# Editing a nanobody against an Undibacterium DUF2251 protein

The target was a DUF2251 domain-containing protein from Undibacterium.

Target sequence: MNEPLFLTEYHATSHRNVVVVDEGSSVWCYLTEPNGDNPIADCWLLNTIEAPENLDDFGSSESAPPATRRYVSDAAKRALPSEESIKFLWSKDGESVAVYIGQELLGFIAHNIPRGFSTNLREEGPFGSPLDRELFSMLFM

Starting nanobody, numbered sequentially rather than by an antibody scheme: QVQLQESGGGLVQAGGSLRLSCAASGSTISGKFLTWYRQAPGKQREWVATMRPAGIIDYASSVEGRFTLSRDNAKNTVYLQMNSLKPEDTAVYYCNLYVGGTSYWGQGTQVTVSS

Folding the sequences together gives this model.
Amino acid sequence: MNEPLFLTEYHATSHRNVVVVDEGSSVWCYLTEPNGDNPIADCWLLNTIEAPENLDDFGSSESAPPATRRYVSDAAKRALPSEESIKFLWSKDGESVAVYIGQELLGFIAHNIPRGFSTNLREEGPFGSPLDRELFSMLFM
Amino acid sequence: QVQLQESGGGLVQAGGSLRLSCAASGSTISGKFLTWYRQAPGKQREWVATMRPAGIIDYASSVEGRFTLSRDNAKNTVYLQMNSLKPEDTAVYYCNLYVGGTSYWGQGTQVTVSS
């Protein structure tokens, strides 16, 4: 019986959690409000299926959808990562968080920006924005 | 079963405002992905705005600052307030609700912005 991927990490300064969740056909990251469970931002990380042409053609998950073909790069499909391969990098204040699988940055959530920035998105859309390396450098370096 | 009905479209002069509604039946809109798209004749369908689970909202760069998405859970309805309308906003506007692995679409509502 498969357990869904559900990995959390708490940041003691901001009192926020980051949550990485297998949504069935995709893996998403969420950042919570301080001292609570309500997500205030999300970030699509990868698909576990081939990107569909549109959402009418895919099935199974009730929650967040896979990103569709228009918006993703060729590298968007991945095997479901192990929890051990997932690493988080927080900004110093704990208000922004980046997600790595191994040494590969997959995406990040910036303070006060509800959409994520993802390495394998090539166009802004309902799934978030392409990776912004300048913003990443400002927040994490 | 799940049905969406858009309304509120019409003809408006540039600089004007309209409020679109997307009323849902057969599913609650709370906790779901609800997205507005638009499509002008001869063009690809374009993303406009998304309300994500827990009420997280994001906008396409072309409409950010002019359009506002909101929700009335008691009426099971999402609103798209469109201000400072431009001729380029002319399109059929569709709402989309993602439930149980399936997208549901309304029939669309026409917005026409004259100069």

Every structure and outcome described here was computed, and none was measured in an experiment.

## 1. G101→D

The first candidate put G101→D in the nanobody's CDR3 loop, and predicted binding was essentially unchanged. The glycine had formed a backbone hydrogen bond with target S61, whereas the aspartate rested against target G59. Elsewhere, binder F33 left target A64 and reached P126 and F127, and binder T50 also met target P126. These exchanges brought no net benefit, so the starting design remained the incumbent.

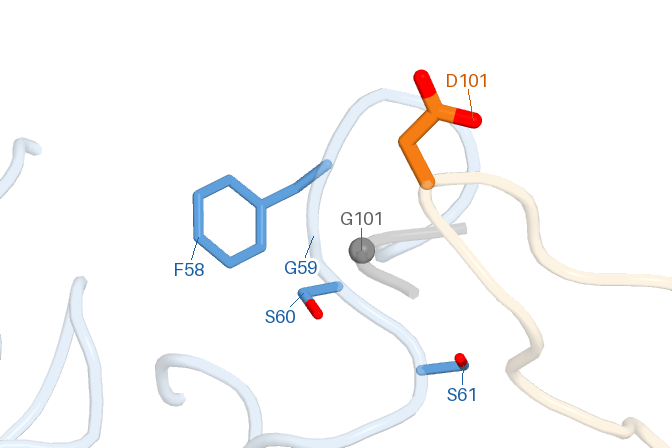
G101→D beside target F58, G59, S60 and S61, with the old side chain in gray, the new one in orange and target residues in blue. These views use one predicted model apiece and draw its polar contacts as dashes; a bond that most other predictions lack is treated as absent in the text.

## 2. G55→N

With G55→N in CDR2, predicted binding became much stronger, and this candidate took over as the incumbent. Neither residue made a steady contact with the target, so the contacts do not explain the gain. One possibility is that replacing a flexible glycine helped the loop hold a useful shape.

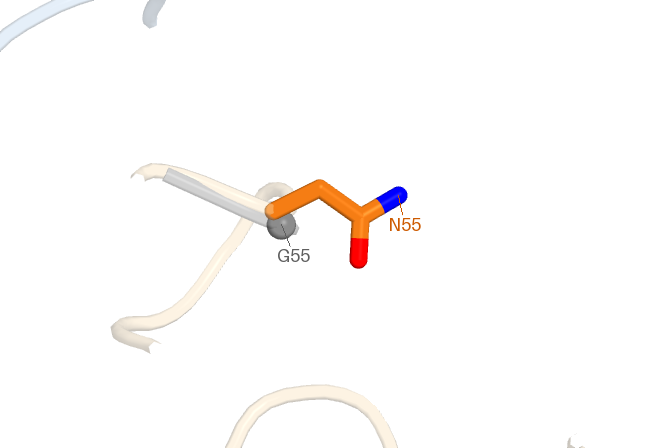
G55→N, with no target residue close enough to be drawn.

## 3. F33→M

The CDR1 edit F33→M strengthened predicted binding and was carried forward. Phenylalanine had lain against target W28, A64 and P65, while methionine lay against P65, P126 and F127. Binder R52 picked up the contact with target W28, and binder I56 lost target P39. A flexible, nonpolar side chain may fit between these prolines more easily than a rigid ring.

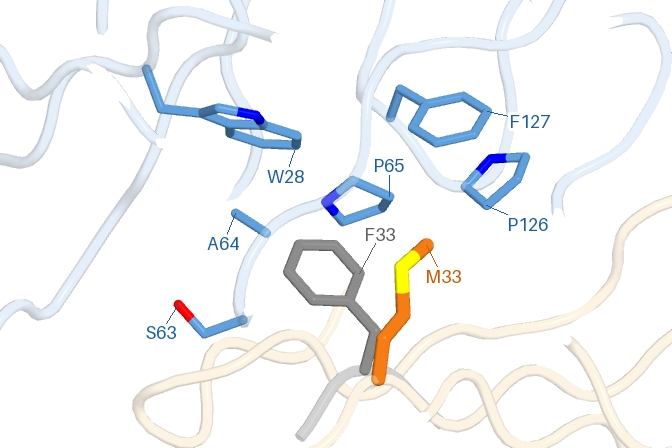
F33→M among target W28, A64, P65, P126 and F127.

## 4. T102→A

T102→A in CDR3 left predicted binding about where it was, and the incumbent stayed. Threonine had only grazed target L55, D56 and F58, and alanine was similarly marginal beside L55, D56 and D57. The threonine hydroxyl apparently contributed little here.

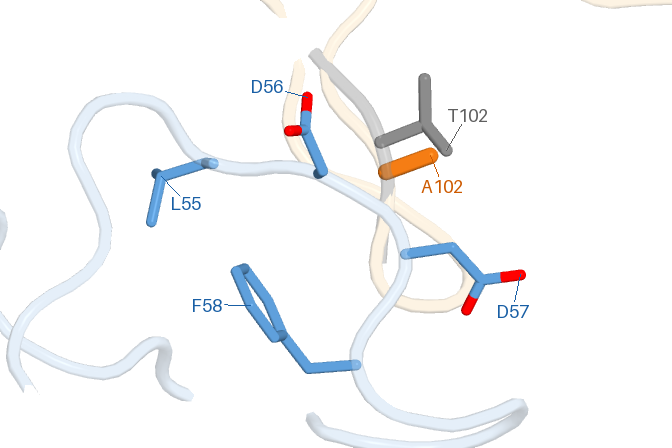
T102→A near target L55, D56, D57 and F58.

## 5. T50→M, R52→S, G101→Y and S103→H

This candidate combined T50→M and R52→S in CDR2 with G101→Y and S103→H in CDR3. Predicted binding was much weaker, and the edits were dropped.

The nanobody could not be placed reliably on the target, leaving only the old contacts to interpret. Binder T50 had rested on target P126, while binder G101 and S103 had skimmed the surface. Binder R52 had formed a salt bridge with target D42, leaned on W28 and hydrogen-bonded to the P126 backbone. Serine has neither the charge nor the reach for that role, which makes R52→S a plausible cause, although it was never tested alone.

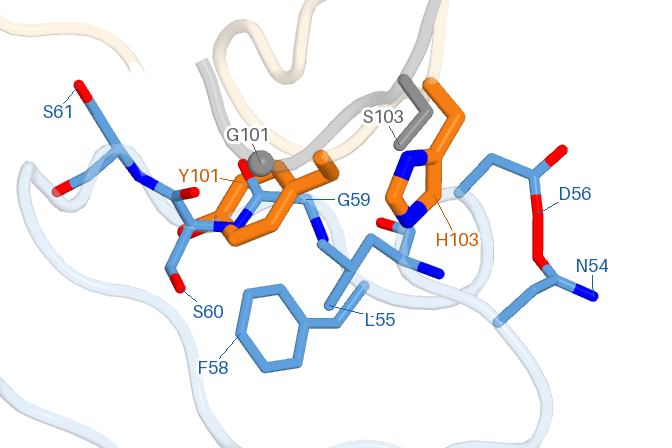
G101→Y and S103→H, with the variant laid onto the earlier pose, near target L55, D56 and F58 through S61.

## 6. P53→S, D58→Y, V99→T and T102→A

P53→S and D58→Y in CDR2 arrived together with V99→T and T102→A in CDR3. Predicted binding was stronger, and all four passed into the new incumbent.

The visible change was at binder position 58. Aspartate had made a salt bridge with target R115. Tyrosine gave that up but stayed against R115, extended onto target P126 and hydrogen-bonded to its backbone. Binder positions 53 and 99 had no steady contacts before or after, and 102 remained peripheral.

Binder R52 traded its hydrogen bond to target P126 for one to Y30, binder I56 regained target P39, and binder W105 bonded to target D56. Binder M33 lost target F127, and binder T50 eased off target P126. An aromatic ring plausibly suits the arginine and proline surface, but no single edit can take the credit.

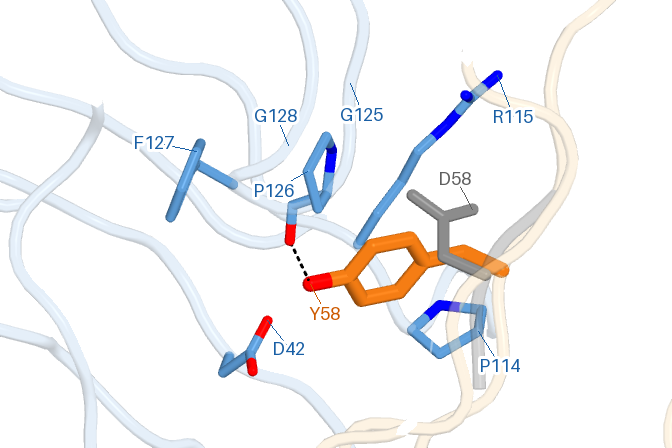
D58→Y with target D42, P114, R115 and G125 through G128.

## 7. Y98→N

Predicted binding fell sharply with Y98→N in CDR3, and the incumbent was kept. The tyrosine had nestled against target L55 and P65. With asparagine, the nanobody adopted a different pose, in which the new residue hydrogen-bonded to target Y71 and touched P126. A small polar amide probably could not replace a broad ring on that nonpolar patch.

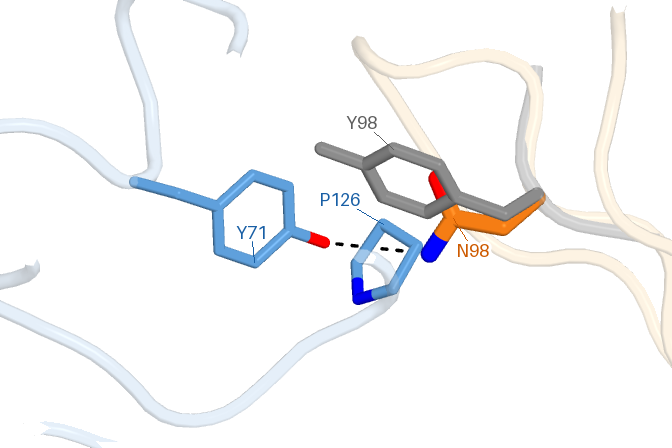
Y98→N near target Y71 and P126, with the old binder laid onto the new pose.

## 8. T35→N, I56→V, G100→A and G101→P

The edits here were T35→N in CDR1, I56→V in CDR2, and G100→A and G101→P in CDR3. Together they made predicted binding far weaker, and none was retained.

No dependable pose emerged. In the incumbent, I56 had covered target P39, I40, A41, D42 and P114, and valine would offer less surface there. Binder G101 had shared a backbone hydrogen bond with target G59, which proline could disturb because it is rigid and lacks an amide hydrogen. Binder T35 and G100 had made only glancing contact. The effects of the individual edits cannot be separated.

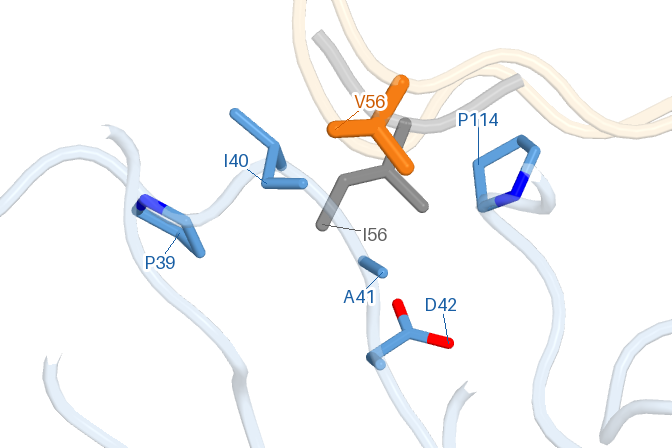
I56→V beside target P39, I40, A41, D42 and P114.

## 9. T50→S

T50→S in CDR2 weakened predicted binding and was set aside. Both residues merely brushed target P126, but their neighbors behaved differently. Binder R52 lost its hydrogen bond to target Y30. Binder Y58 switched its hydrogen bond from the target P126 backbone to D42 and gained contact with P114 and F127. The threonine methyl group may help position these side chains, an indirect role that its own contacts would not reveal.

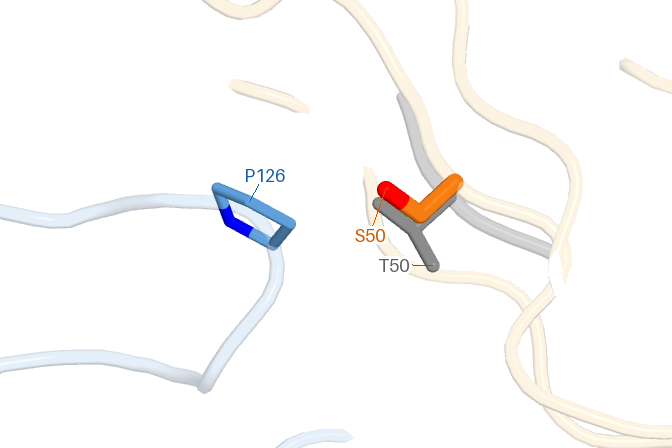
T50→S next to target P126.

## 10. G101→Q

Making the CDR3 edit G101→Q had no appreciable effect on predicted binding. The backbone hydrogen bond to target G59 gave way to packing against target S61. New hydrogen bonds joined binder Y58 to target D42, binder G100 to target E62, and binder S103 to target D56. Surface hydrogen bonds compete with water, which may be why they added so little. The incumbent stood.

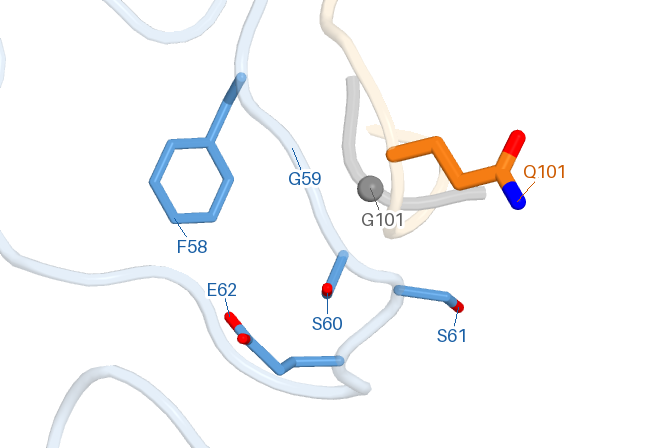
G101→Q alongside target F58 through E62.

## 11. T50→Y, Y58→Q, Y59→K and G100→Q

T50→Y, Y58→Q and Y59→K in CDR2, along with G100→Q in CDR3, gave much weaker predicted binding. The candidate was discarded, and it had no trustworthy pose to inspect.

The edits removed the binder Y58 ring from target R115 and P126, and placed a bulky tyrosine where binder T50 had just reached P126. Either could have disrupted that patch. Binder Y59 had been at the fringe of target R115 and E124, and binder G100 at the fringe of target S60 and S61, but those edits may have contributed too.

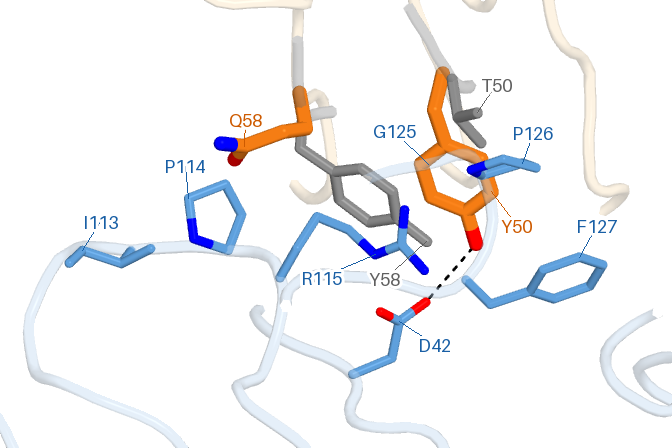
Y58→Q and T50→Y near target D42, P114, R115, P126 and F127.

## 12. I56→L, Y58→W, A102→G and S103→L

This candidate paired I56→L and Y58→W in CDR2 with A102→G and S103→L in CDR3. Predicted binding was far weaker than for the incumbent, which stayed in place.

The pose shifted. Binder position 56 left the patch around target I40 for W28, and binder position 58 moved from target R115 and P126 to L55, A64 and P65. Binder S103 had made a backbone hydrogen bond with target L55, whereas leucine sat against target E62. Binder G102 had no steady contact, and the hydrogen bonds from binder G101 and W105 disappeared. Although the CDR2 edits kept their chemical class, the combination did not preserve the fit.

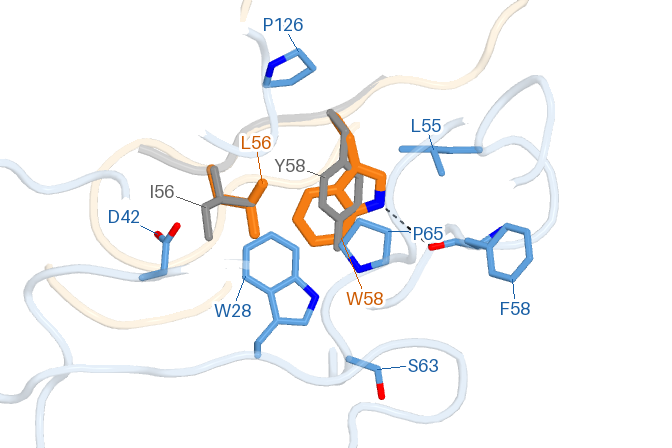
Y58→W and I56→L, with the old binder laid onto the new pose, near target W28, D42, L55, P65 and P126.

## 13. G101→D

G101→D was tried again, now on the current incumbent, and predicted binding held level. The backbone hydrogen bond from this CDR3 position moved from target G59 to target F58. Binder Y58 bonded to target D42 instead of P126, and binder T50 settled against target P126. Main-chain bonds do not require a particular side chain, which may partly explain the tolerance here. The edit was not kept.

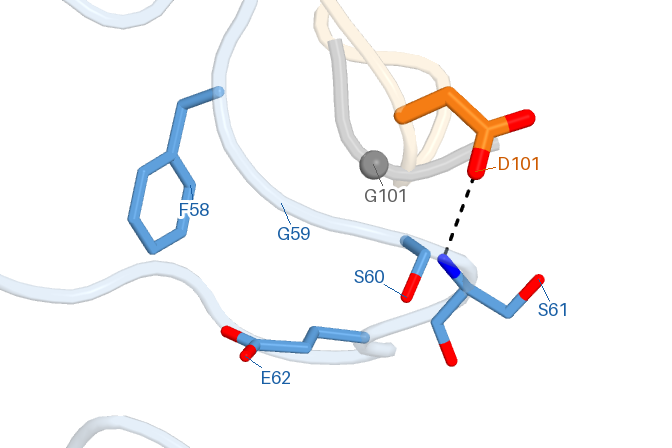
G101→D beside target F58 through E62.

## 14. Y98→F

Y98→F removed just a hydroxyl group from CDR3, and predicted binding became much weaker. The ring now met target E62 instead of L55 and P65. Farther away, binder I56 lost target P114, and the binder's framework residue E64 lost its salt bridge with target R115.

The tyrosine had shown no hydrogen bond to the target, so the contacts leave the hydroxyl's role unexplained. Taken with Y98→N, the result suggests that neither polarity nor a ring alone was enough. The incumbent kept Y98.

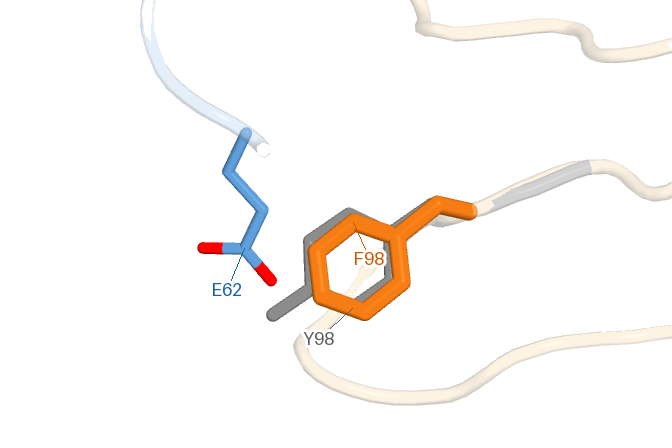
Y98→F near target E62, with the old binder laid onto the new pose.

## 15. Y59→F

The same chemical edit in CDR2, Y59→F, made little difference to predicted binding. Tyrosine had lightly touched target R115 and E124. Phenylalanine hydrogen-bonded to target R115 through its own backbone, and binder Y58 gained contact with target P114. This hydroxyl appeared dispensable, but removing it did not displace the incumbent.

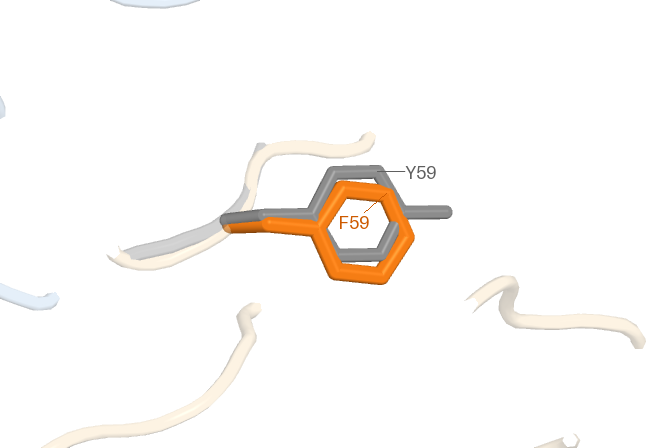
Y59→F, with no target residue near enough to appear.

## 16. I56→Y, I57→V, Y58→S and Y98→F

I56→Y, I57→V and Y58→S in CDR2 were combined with Y98→F in CDR3. Predicted binding weakened greatly, and the set was rejected.

Binder Y56 still covered target P39 through D42 and added a hydrogen bond to D42, but lost P114. Binder position 57 grazed target P114 before and after. Binder S58 kept target R115 but no longer reached P126, and binder R52 lost its bond to target Y30. This time binder F98 stayed on target L55 and P65. Y98→F had been costly alone, so the drop cannot safely be assigned to the CDR2 edits.

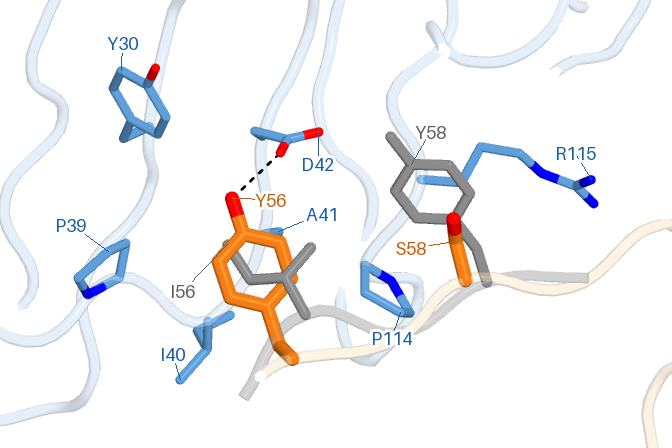
I56→Y and Y58→S among target Y30, P39 through D42, P114 and R115.

## 17. Y58→L

Predicted binding was weaker with Y58→L in CDR2, so the incumbent kept its tyrosine. Leucine still lay against target R115 but lost both the packing and the backbone hydrogen bond at P126. Binder R52 also lost its bond to target Y30. New contacts from binder T50 to target P126 and from binder G101 to target S61 did not compensate. This single edit supports the inference that tyrosine helps by spanning target R115 and P126, though it does not separate the ring from the hydroxyl.

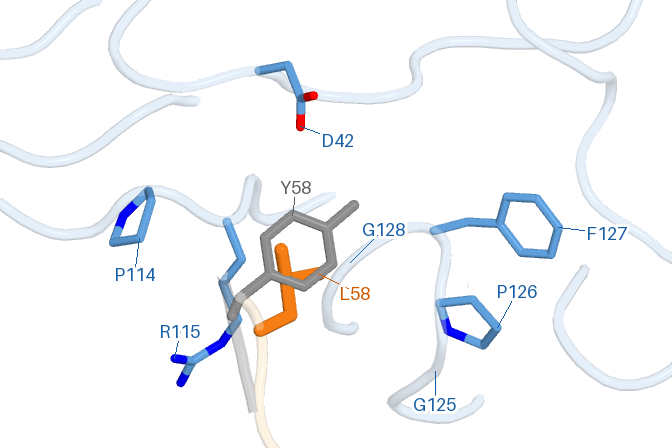
Y58→L with target D42, P114, R115 and G125 through G128.

## 18. N55→F

N55→F in CDR2 produced about the same predicted binding and was not adopted. Asparagine had skimmed target N38, P39 and I40, while phenylalanine made fuller contact with N38 and I40. That such different side chains fared alike suggests that the earlier gain at this position came from replacing glycine.

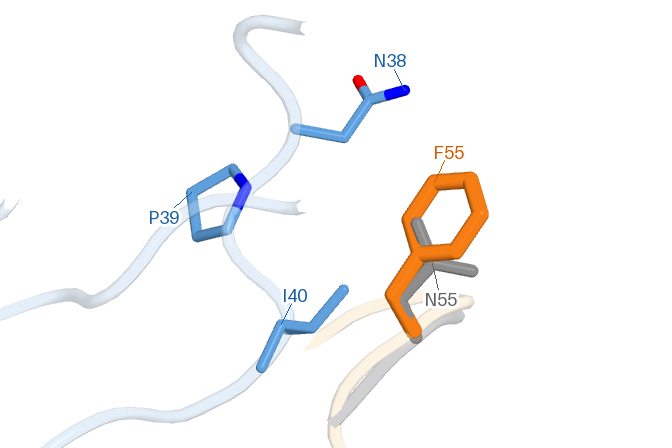
N55→F beside target N38, P39 and I40.

## The resulting design

Candidate 6 was the best overall, carrying F33→M, P53→S, G55→N, D58→Y, V99→T and T102→A. Its interface was modelled with confidence, and its predicted binding was much stronger than that of the starting nanobody.

Final sequence: QVQLQESGGGLVQAGGSLRLSCAASGSTISGKMLTWYRQAPGKQREWVATMRSANIIYYASSVEGRFTLSRDNAKNTVYLQMNSLKPEDTAVYYCNLYTGGASYWGQGTQVTVSS

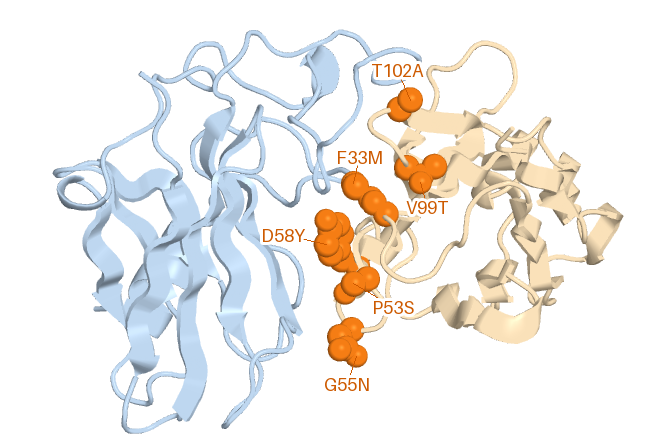
The whole final complex, with the target in pale blue, the binder in pale orange and the side chains that differ from the start as orange spheres.

## What this target wants from a binder

The predictions favor tyrosines at binder position 98, against target L55 and P65, and at binder position 58, across target R115 and P126. They prefer flexible, nonpolar methionine to phenylalanine at binder position 33, between target P65 and P126. Within CDR2, they also favor threonine over serine at 50, and asparagine or phenylalanine over glycine at 55, probably for indirect structural reasons.

The favored interface also pairs positively charged binder R52 with target D42 and Y30, and sets branched, nonpolar binder I56 on target P39 through D42 and P114. Both were edited only in combinations, so their requirements are less certain. The binder's framework contributes as well, through positions that were never varied: R45 meets target R70, W47 covers target E124 through P126, S61 bonds to target E124, E64 pairs with target R115, and W105 bonds to target D56.

Binder G101 and S103 supply backbone hydrogen bonds, and there appears to be room for aspartate or glutamine at 101, threonine or alanine at 102, and phenylalanine at 59. The predictions argue against replacing binder Y98, even with phenylalanine, against shrinking Y58 or T50, and against changing several of the main contact residues at once.